Fitting a nanobody to the UPF0102 protein CAGGBEG34_180034

A site built from helix, loop and strand poses a double chemical problem: a binder must fit its side chains while making up for any water stripped from its polar groups. The target here, UPF0102 protein CAGGBEG34_180034 from Burkholderiaceae, presents such a site to a nanobody. All structures and binding outcomes below are computed, not measured in a laboratory.

Target sequence: MMICNTHVKGASFETRALHYLQARALKCVARNVRFRCGEIDLVMRDASSVLVFVEVRARAGSHYGGALASIDQAKRARIQRAAHAYLSGWRGPLPACRFDTVTFDGAQVVWLRNAFSADTV

Starting nanobody: QLQLVESGGGLVQAGGSMRLSCAASGFTSNNIMGWHRQAPGKQRELVAKIYLGTTSYDDSVKGRFTISRDNTKNTVYLQMNSLKVEDTAVYYCAALPFSGGSGNVYWGQGTQVTVSS

Modelled complex:
Amino acid sequence: MMICNTHVKGASFETRALHYLQARALKCVARNVRFRCGEIDLVMRDASSVLVFVEVRARAGSHYGGALASIDQAKRARIQRAAHAYLSGWRGPLPACRFDTVTFDGAQVVWLRNAFSADTV
Amino acid sequence: QLQLVESGGGLVQAGGSMRLSCAASGFTSNNIMGWHRQAPGKQRELVAKIYLGTTSYDDSVKGRFTISRDNTKNTVYLQMNSLKVEDTAVYYCAALPFSGGSGNVYWGQGTQVTVSS
Repeated sequence: MMICNTHVKGASFETRALHYLQARALKCVARNVRFRCGEIDLVMRDASSVLVFVEVRARAGSHYGGALASIDQAKRARIQRAAHAYLSGWRGPLPACRFDTVTFDGAQVVWLRNAFSADTV
Repeated sequence: QLQLVESGGGLVQAGGSMRLSCAASGFTSNNIMGWHRQAPGKQRELVAKIYLGTTSYDDSVKGRFTISRDNTKNTVYLQMNSLKVEDTAVYYCAALPFSGGSGNVYWGQGTQVTVSS
């Protein structure tokens, strides 16, 4: 388990997303959670103690039209499987959860809450 | 519709055994299921959970309680052996499905377990 630290060197998109969410009252629980079945960029907790699994995305252009578009459903499934794996090791009562995205598009930051809510898979 | 119904609670003497059942309607086998308990004046605590055959237990019940899942009956069990007075609580079945876009915890109504000395 990686311990979250707000004092991070560099300006990676993941680090920028972390600071963006912390400024909006979310607390970091874990970063770069990886399993054989998938990975989670950020695990955050909101003010209501809901566990928030965050996918960080960057850049328009070729990233929009190429691999990202073609793997959206598959990537959602991998994130959900990683969330299950993470929760299998969770100590304490089972928490309510949601999946968010933070997308960087030039100077714009788009935080989409419940980004998977319409997903039937 | 998603529904959890517990059964099997009651009064039992210390050292005895009891098996709780949770009928899980509308849930698939690919979600986390678990048993929690809440004693009077205490917070609800996780007792045991199961995901795809992998089990986990609170330290206070290891070696005494066994969680299992029968997918043909869509039922989750908690076998409780060597019961102690401190196991007295309302026991709740819980499920955390991710088939939708969020992970809401579904709870049963609870079943009382009372362990007498």

Numbering is sequential along each chain, not an antibody scheme, and residues belong to the nanobody unless assigned to the target. Each trial mutates the best design so far and is compared with it. Only mutations described as kept carry forward.

Problem 1. Would G101->D, in CDR3, be a gain or a loss for binding?

Solution. A predicted loss. G101 makes a backbone-to-backbone hydrogen bond with target F116, whereas the aspartate variant cannot be placed reliably. The loop may need glycine's small size or flexibility to approach so closely.

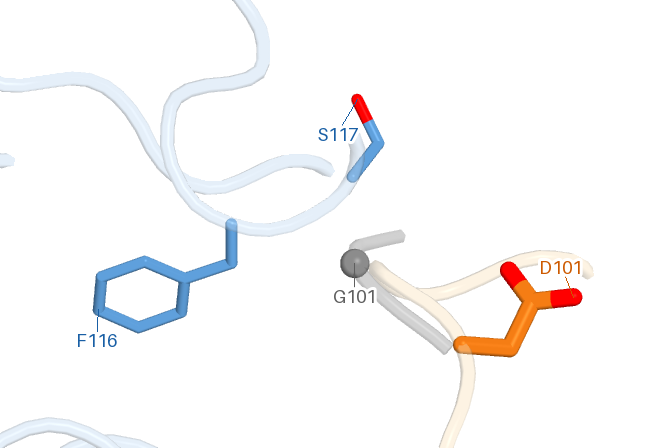
G101->D near target F116 and S117, with the old side chain gray, the new one orange and target residues blue. Here and below, any dashes link polar atoms that lie close in one sampled model; the text goes by what most predictions agree on, which may be fewer bonds.

Problem 2. Could you say whether F98->I, in CDR3, is favourable for binding?

Solution. Yes, it is predicted to be favourable, and it is kept. Phenylalanine lies against target A83, H84, L87, C97 and F99, with its backbone hydrogen-bonded to target Q80. Isoleucine gives up that bond and target L87 but retains the rest. A compact, branched side chain may fit this largely nonpolar patch between helix and strand more comfortably.

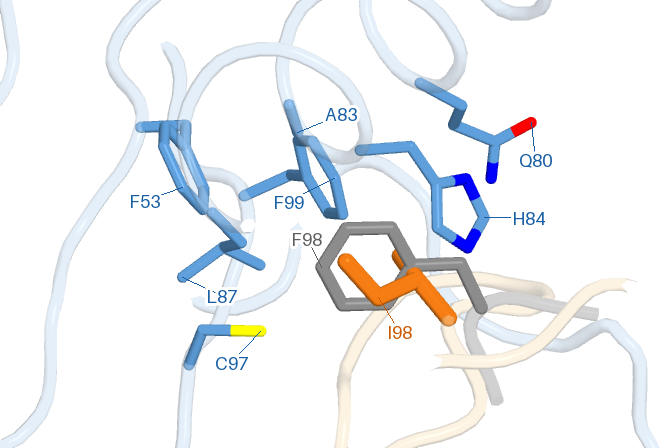
F98->I among target Q80, A83, H84, L87, C97 and F99.

Problem 3. Would you expect Y51->P, in CDR2, to destabilise the complex?

Solution. Yes, the complex is predicted to be less stable. Tyrosine rests on target H84; proline meets target S88 instead, and L52 takes over the histidine. I98 also trades target A83, C97 and F99 for target Q80, suggesting that proline's constrained backbone disturbs the fit well beyond CDR2.

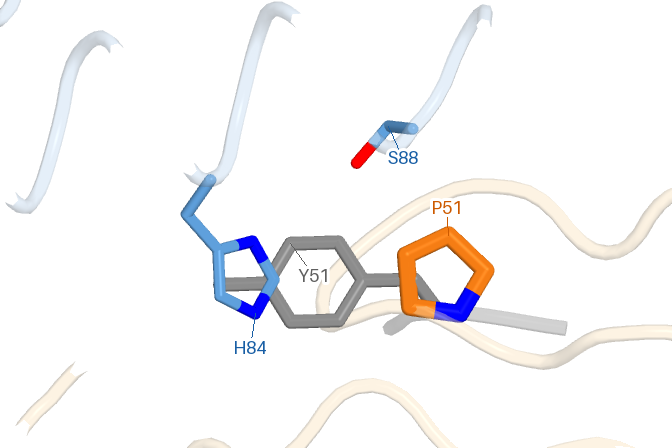
Y51->P beside target H84 and S88.

Problem 4. Would you expect L96->I, in CDR3, to loosen the nanobody's hold?

Solution. Yes, the modelled hold loosens greatly. Leucine only grazes target L87, L94, P95 and C97. Isoleucine presses on target L94, while I98 loses target A83. Branching nearer the backbone may nudge CDR3 out of position.

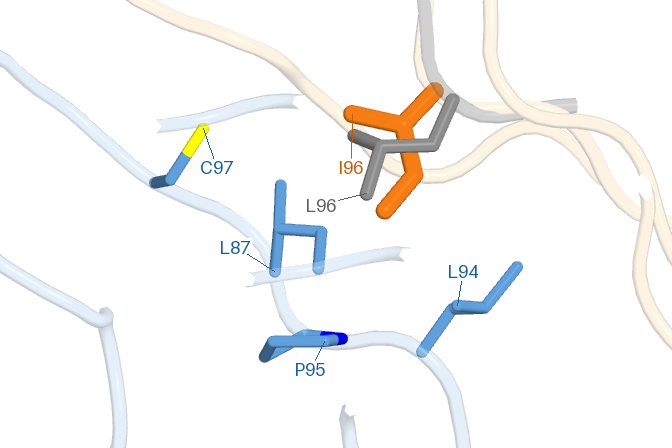
L96->I with target L87, L94, P95 and C97.

Problem 5. Is K49->H, in CDR2, a gain or a loss?

Solution. A large predicted loss. Lysine lies along target S88 and hydrogen-bonds to the backbone of target W90. With histidine, no dependable binding arrangement emerges, perhaps because the shorter ring cannot reach that backbone.

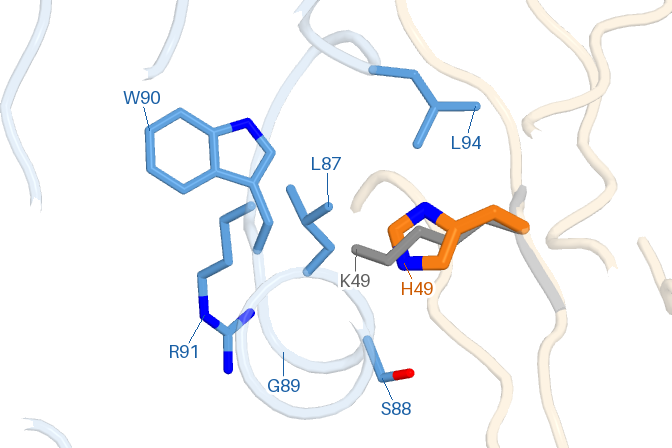
K49->H laid onto the earlier design's pose, near target S88 and W90.

Problem 6. Is K49->W a favourable change at that position?

Solution. No, it is predicted to be strongly unfavourable. Lysine's contacts with target S88 and W90 give way to an uncertain placement. Tryptophan can donate a hydrogen bond, but its broad, rigid ring probably cannot follow lysine's path.

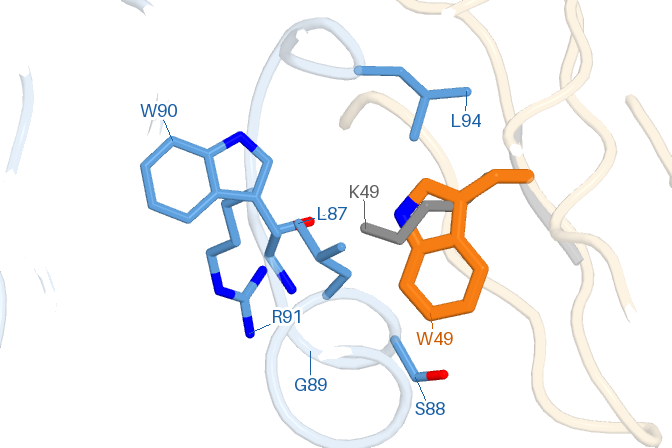
K49->W laid onto the earlier design's pose, near target S88, W90 and R91.

Problem 7. Would Y51->R, in CDR2, destabilise the complex?

Solution. No, it is predicted to stabilise it, and it is kept. Arginine rests on target H84 as tyrosine does, and I98 loses target A83. Both side chains offer a flat group that can lie against histidine, but the contacts do not explain the gain.

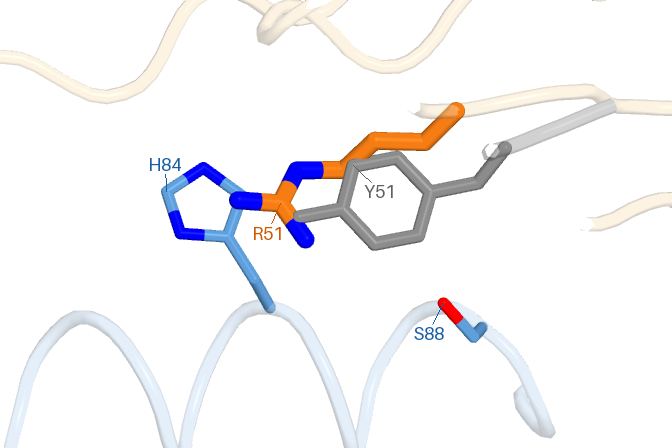
Y51->R beside target H84 and S88.

Problem 8. Would G103->T, in CDR3, loosen the hold?

Solution. Yes, the predicted hold is far weaker. The backbone of G103 hydrogen-bonds to that of target C97, a strand residue, while the threonine variant finds no convincing position. This close pairing may leave little room for a side chain.

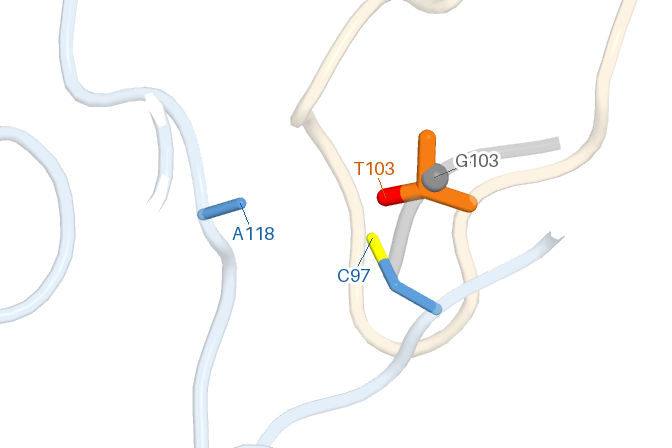
G103->T with target C97 and A118.

Problem 9. Would binding gain or lose from L96->M, in CDR3?

Solution. It is predicted to lose heavily. Leucine brushes target L87, L94 and P95; methionine leaves the complex poorly defined. Such light contacts hardly explain the loss, but since isoleucine also fares badly, leucine's exact shape may support the loop.

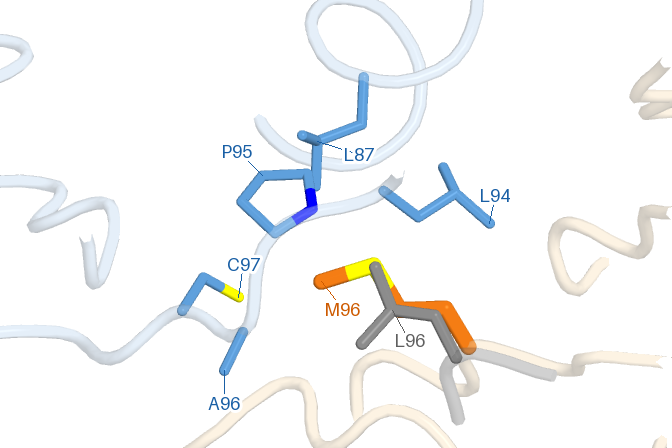
L96->M with target L87, L94, P95, A96 and C97.

Problem 10. Could you say whether G101->Y, in CDR3, favours binding?

Solution. No, the prediction is strongly unfavourable. In the best design so far, G101 pairs its backbone with that of target F99. Tyrosine loses this hydrogen bond and merely skims target F99, S117 and T120. As with aspartate, a side chain seems to hinder the backbone's approach.

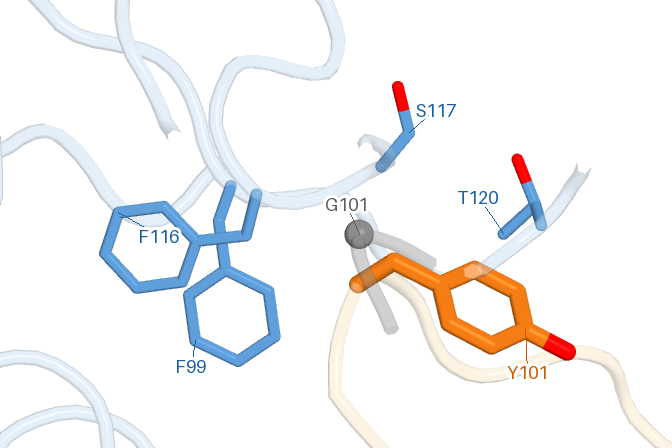
G101->Y near target F99, F116, S117 and T120.

Problem 11. Would you expect K49->Q, in CDR2, to destabilise the complex?

Solution. Yes, computed stability falls sharply. Lysine here hydrogen-bonds to the backbone of target S88 and W90, while the glutamine variant has no reliable placement. Glutamine is flexible and polar, but shorter and neutral, so reach, charge or both may matter.

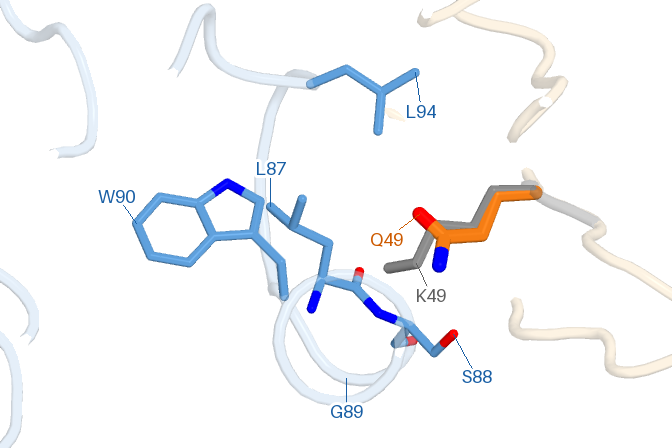
K49->Q laid onto the earlier design's pose, near target L87, S88 and W90.

Problem 12. Would you expect P97->R, in CDR3, to loosen the hold?

Solution. No, the modelled hold tightens, and the mutation is kept. Neither residue touches the target consistently. Neighbouring L96 now settles on target L87, while I32 loses target H84 and S102 loses target R98. The benefit is probably indirect, perhaps from lifting proline's constraint on the loop.

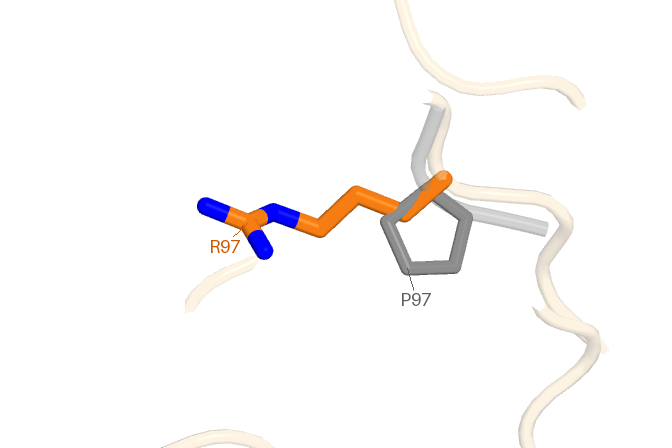
P97->R, with no target residue close enough to draw.

Problem 13. Would M33->V, in CDR1, be a gain or a loss?

Solution. Neither: predicted binding is about the same, so methionine stays. Neither side chain makes lasting contact with the target, which may be why this nonpolar exchange is tolerated.

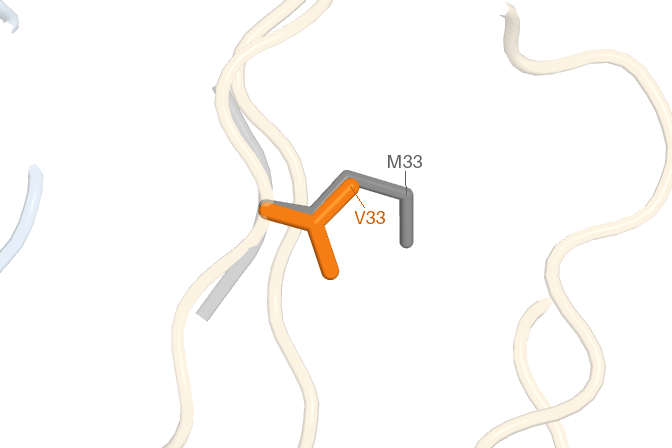
M33->V, with no target residue close enough to draw.

Problem 14. Is K49->Y, in CDR2, favourable for binding?

Solution. No, it is computed to be highly unfavourable. Lysine now hydrogen-bonds to the backbone of target L87, S88 and W90, where a helix ends; with tyrosine, the binding geometry is uncertain. A hydroxyl on a rigid ring is probably a poor substitute for an ammonium group among these carbonyls.

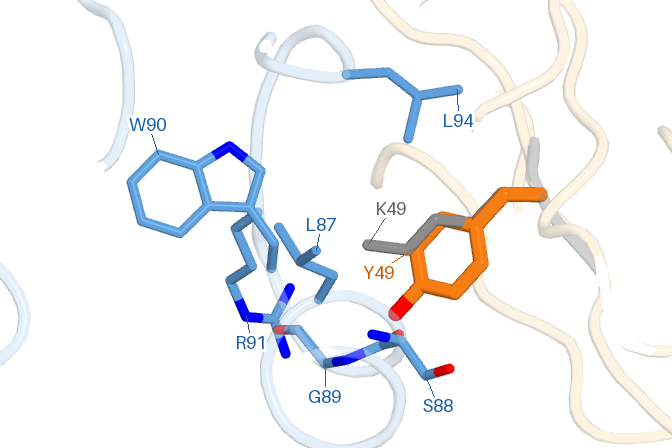
K49->Y laid onto the earlier design's pose, near target L87, S88 and W90.

Problem 15. Would G103->E, in CDR3, destabilise the complex?

Solution. Yes, severe destabilisation is predicted. Glycine pairs with the backbone of target C97, but the glutamate variant cannot be positioned with confidence. Neutral threonine also fares badly, so losing glycine is a likelier cause than charge alone.

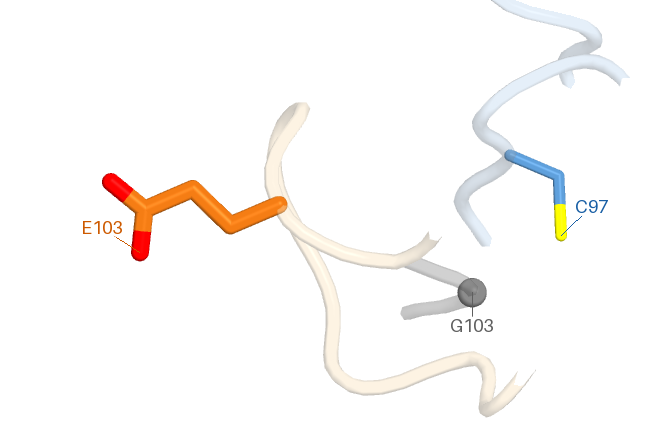
G103->E laid onto the earlier design's pose, beside target C97.

Problem 16. Would the CDR2 reversion R51->Y loosen the hold?

Solution. No, the predicted hold is about unchanged, and arginine stays. Tyrosine retains target H84 and adds target S88. The backbone of N30 gains a hydrogen bond to target H84, and I32 trades target L94 for that same histidine. With R97 present, arginine's earlier advantage is no longer evident, so it may depend on context.

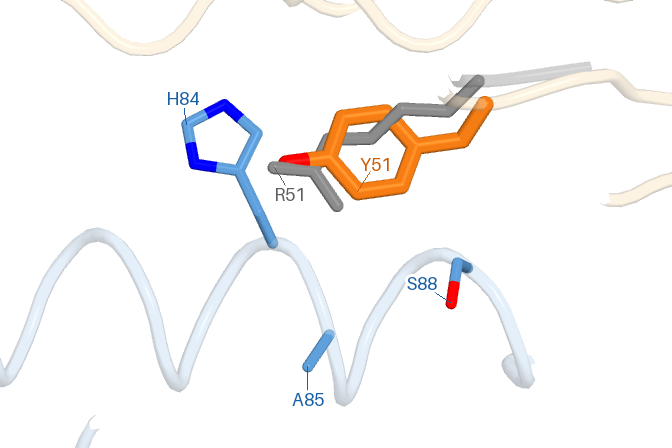
R51->Y with target H84, A85 and S88.

Problem 17. Is G100->S, in CDR3, a gain or a loss?

Solution. Neither one is predicted, so glycine stays. It lightly touches target F116, and serine adds only glancing contact with target Q80 and S117. This loosely engaged position appears to have room for a small polar group.

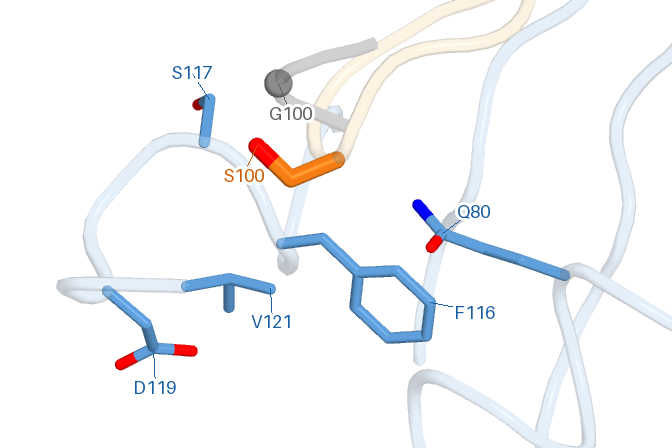
G100->S near target Q80, F116 and S117.

Problem 18. Could you say whether V105->I, in CDR3, is favourable?

Solution. No, it is predicted to be very unfavourable. Valine sits against target L94 and P95. Isoleucine retains both and adds target A96, while I98 regains target A83. These contacts do not explain the loss, and they show that touching more of the target need not help.

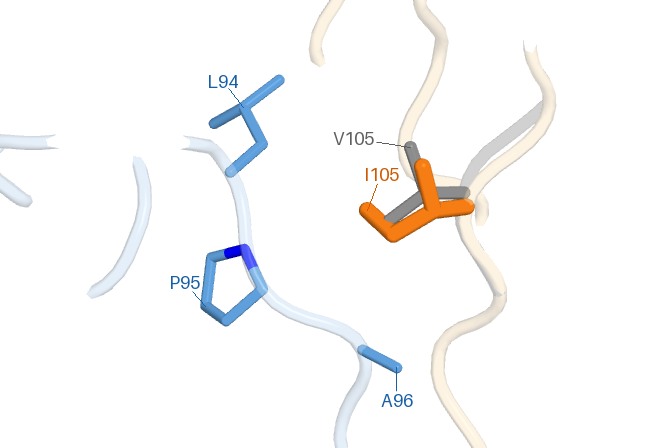
V105->I against target L94, P95 and A96.

Problem 19. Would you expect K49->F, in CDR2, to destabilise the complex?

Solution. Yes, the complex is predicted to be far less stable, with no trustworthy arrangement. Phenylalanine's side chain cannot replace lysine's hydrogen bonds to the backbone of target L87, S88 and W90. Like every replacement tried here, it lacks a positive charge on a long, flexible arm, which may be what this helix end needs.

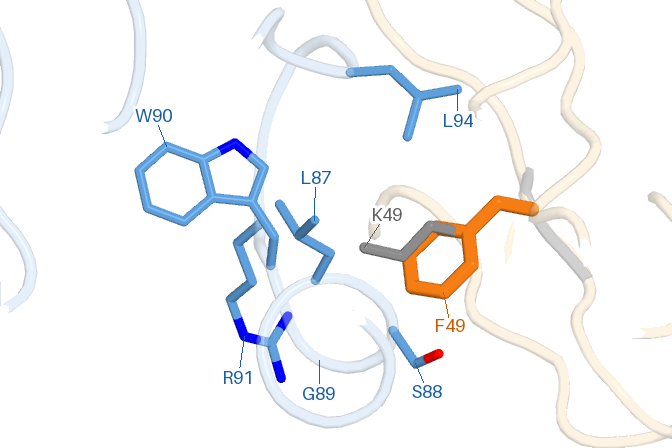
K49->F laid onto the earlier design's pose, near target L87, S88 and W90.

The best design overall carries Y51->R/P97->R/F98->I. It is predicted to bind far better than the starting nanobody, and its interface is modelled with confidence.

Final sequence: QLQLVESGGGLVQAGGSMRLSCAASGFTSNNIMGWHRQAPGKQRELVAKIRLGTTSYDDSVKGRFTISRDNTKNTVYLQMNSLKVEDTAVYYCAALRISGGSGNVYWGQGTQVTVSS

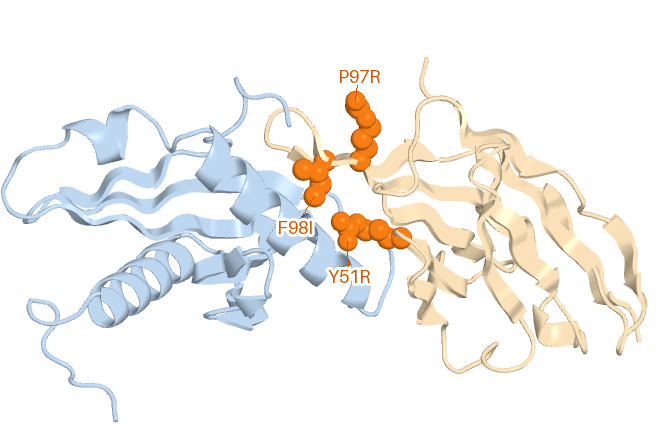
The final complex, with the target pale blue, the nanobody pale orange and side chains that differ from the start as orange spheres.

The predictions favour a binder that satisfies this target's backbone. That means lysine at 49, bonding to target L87, S88 and W90, and glycines at 101 and 103, pairing with target F99 and C97 respectively.

They also favour precisely shaped nonpolar side chains: isoleucine at 98 against target H84, C97 and F99, leucine at 96 against target L87, and valine at 105 against target L94 and P95. Position 51 suits a flat group against target H84, with arginine and tyrosine comparable in the final setting, and arginine is preferred to proline at 97. I32, H36 and L46 meet the target loop around G92 to L94, but their preferences are untested.

Positions 33 and 100 tolerate the modest mutations tried. The predictions advise against aromatic residues or glutamine at 49, proline at 51, added side chains at 101 and 103, and even conservative-looking exchanges at 96 and 105.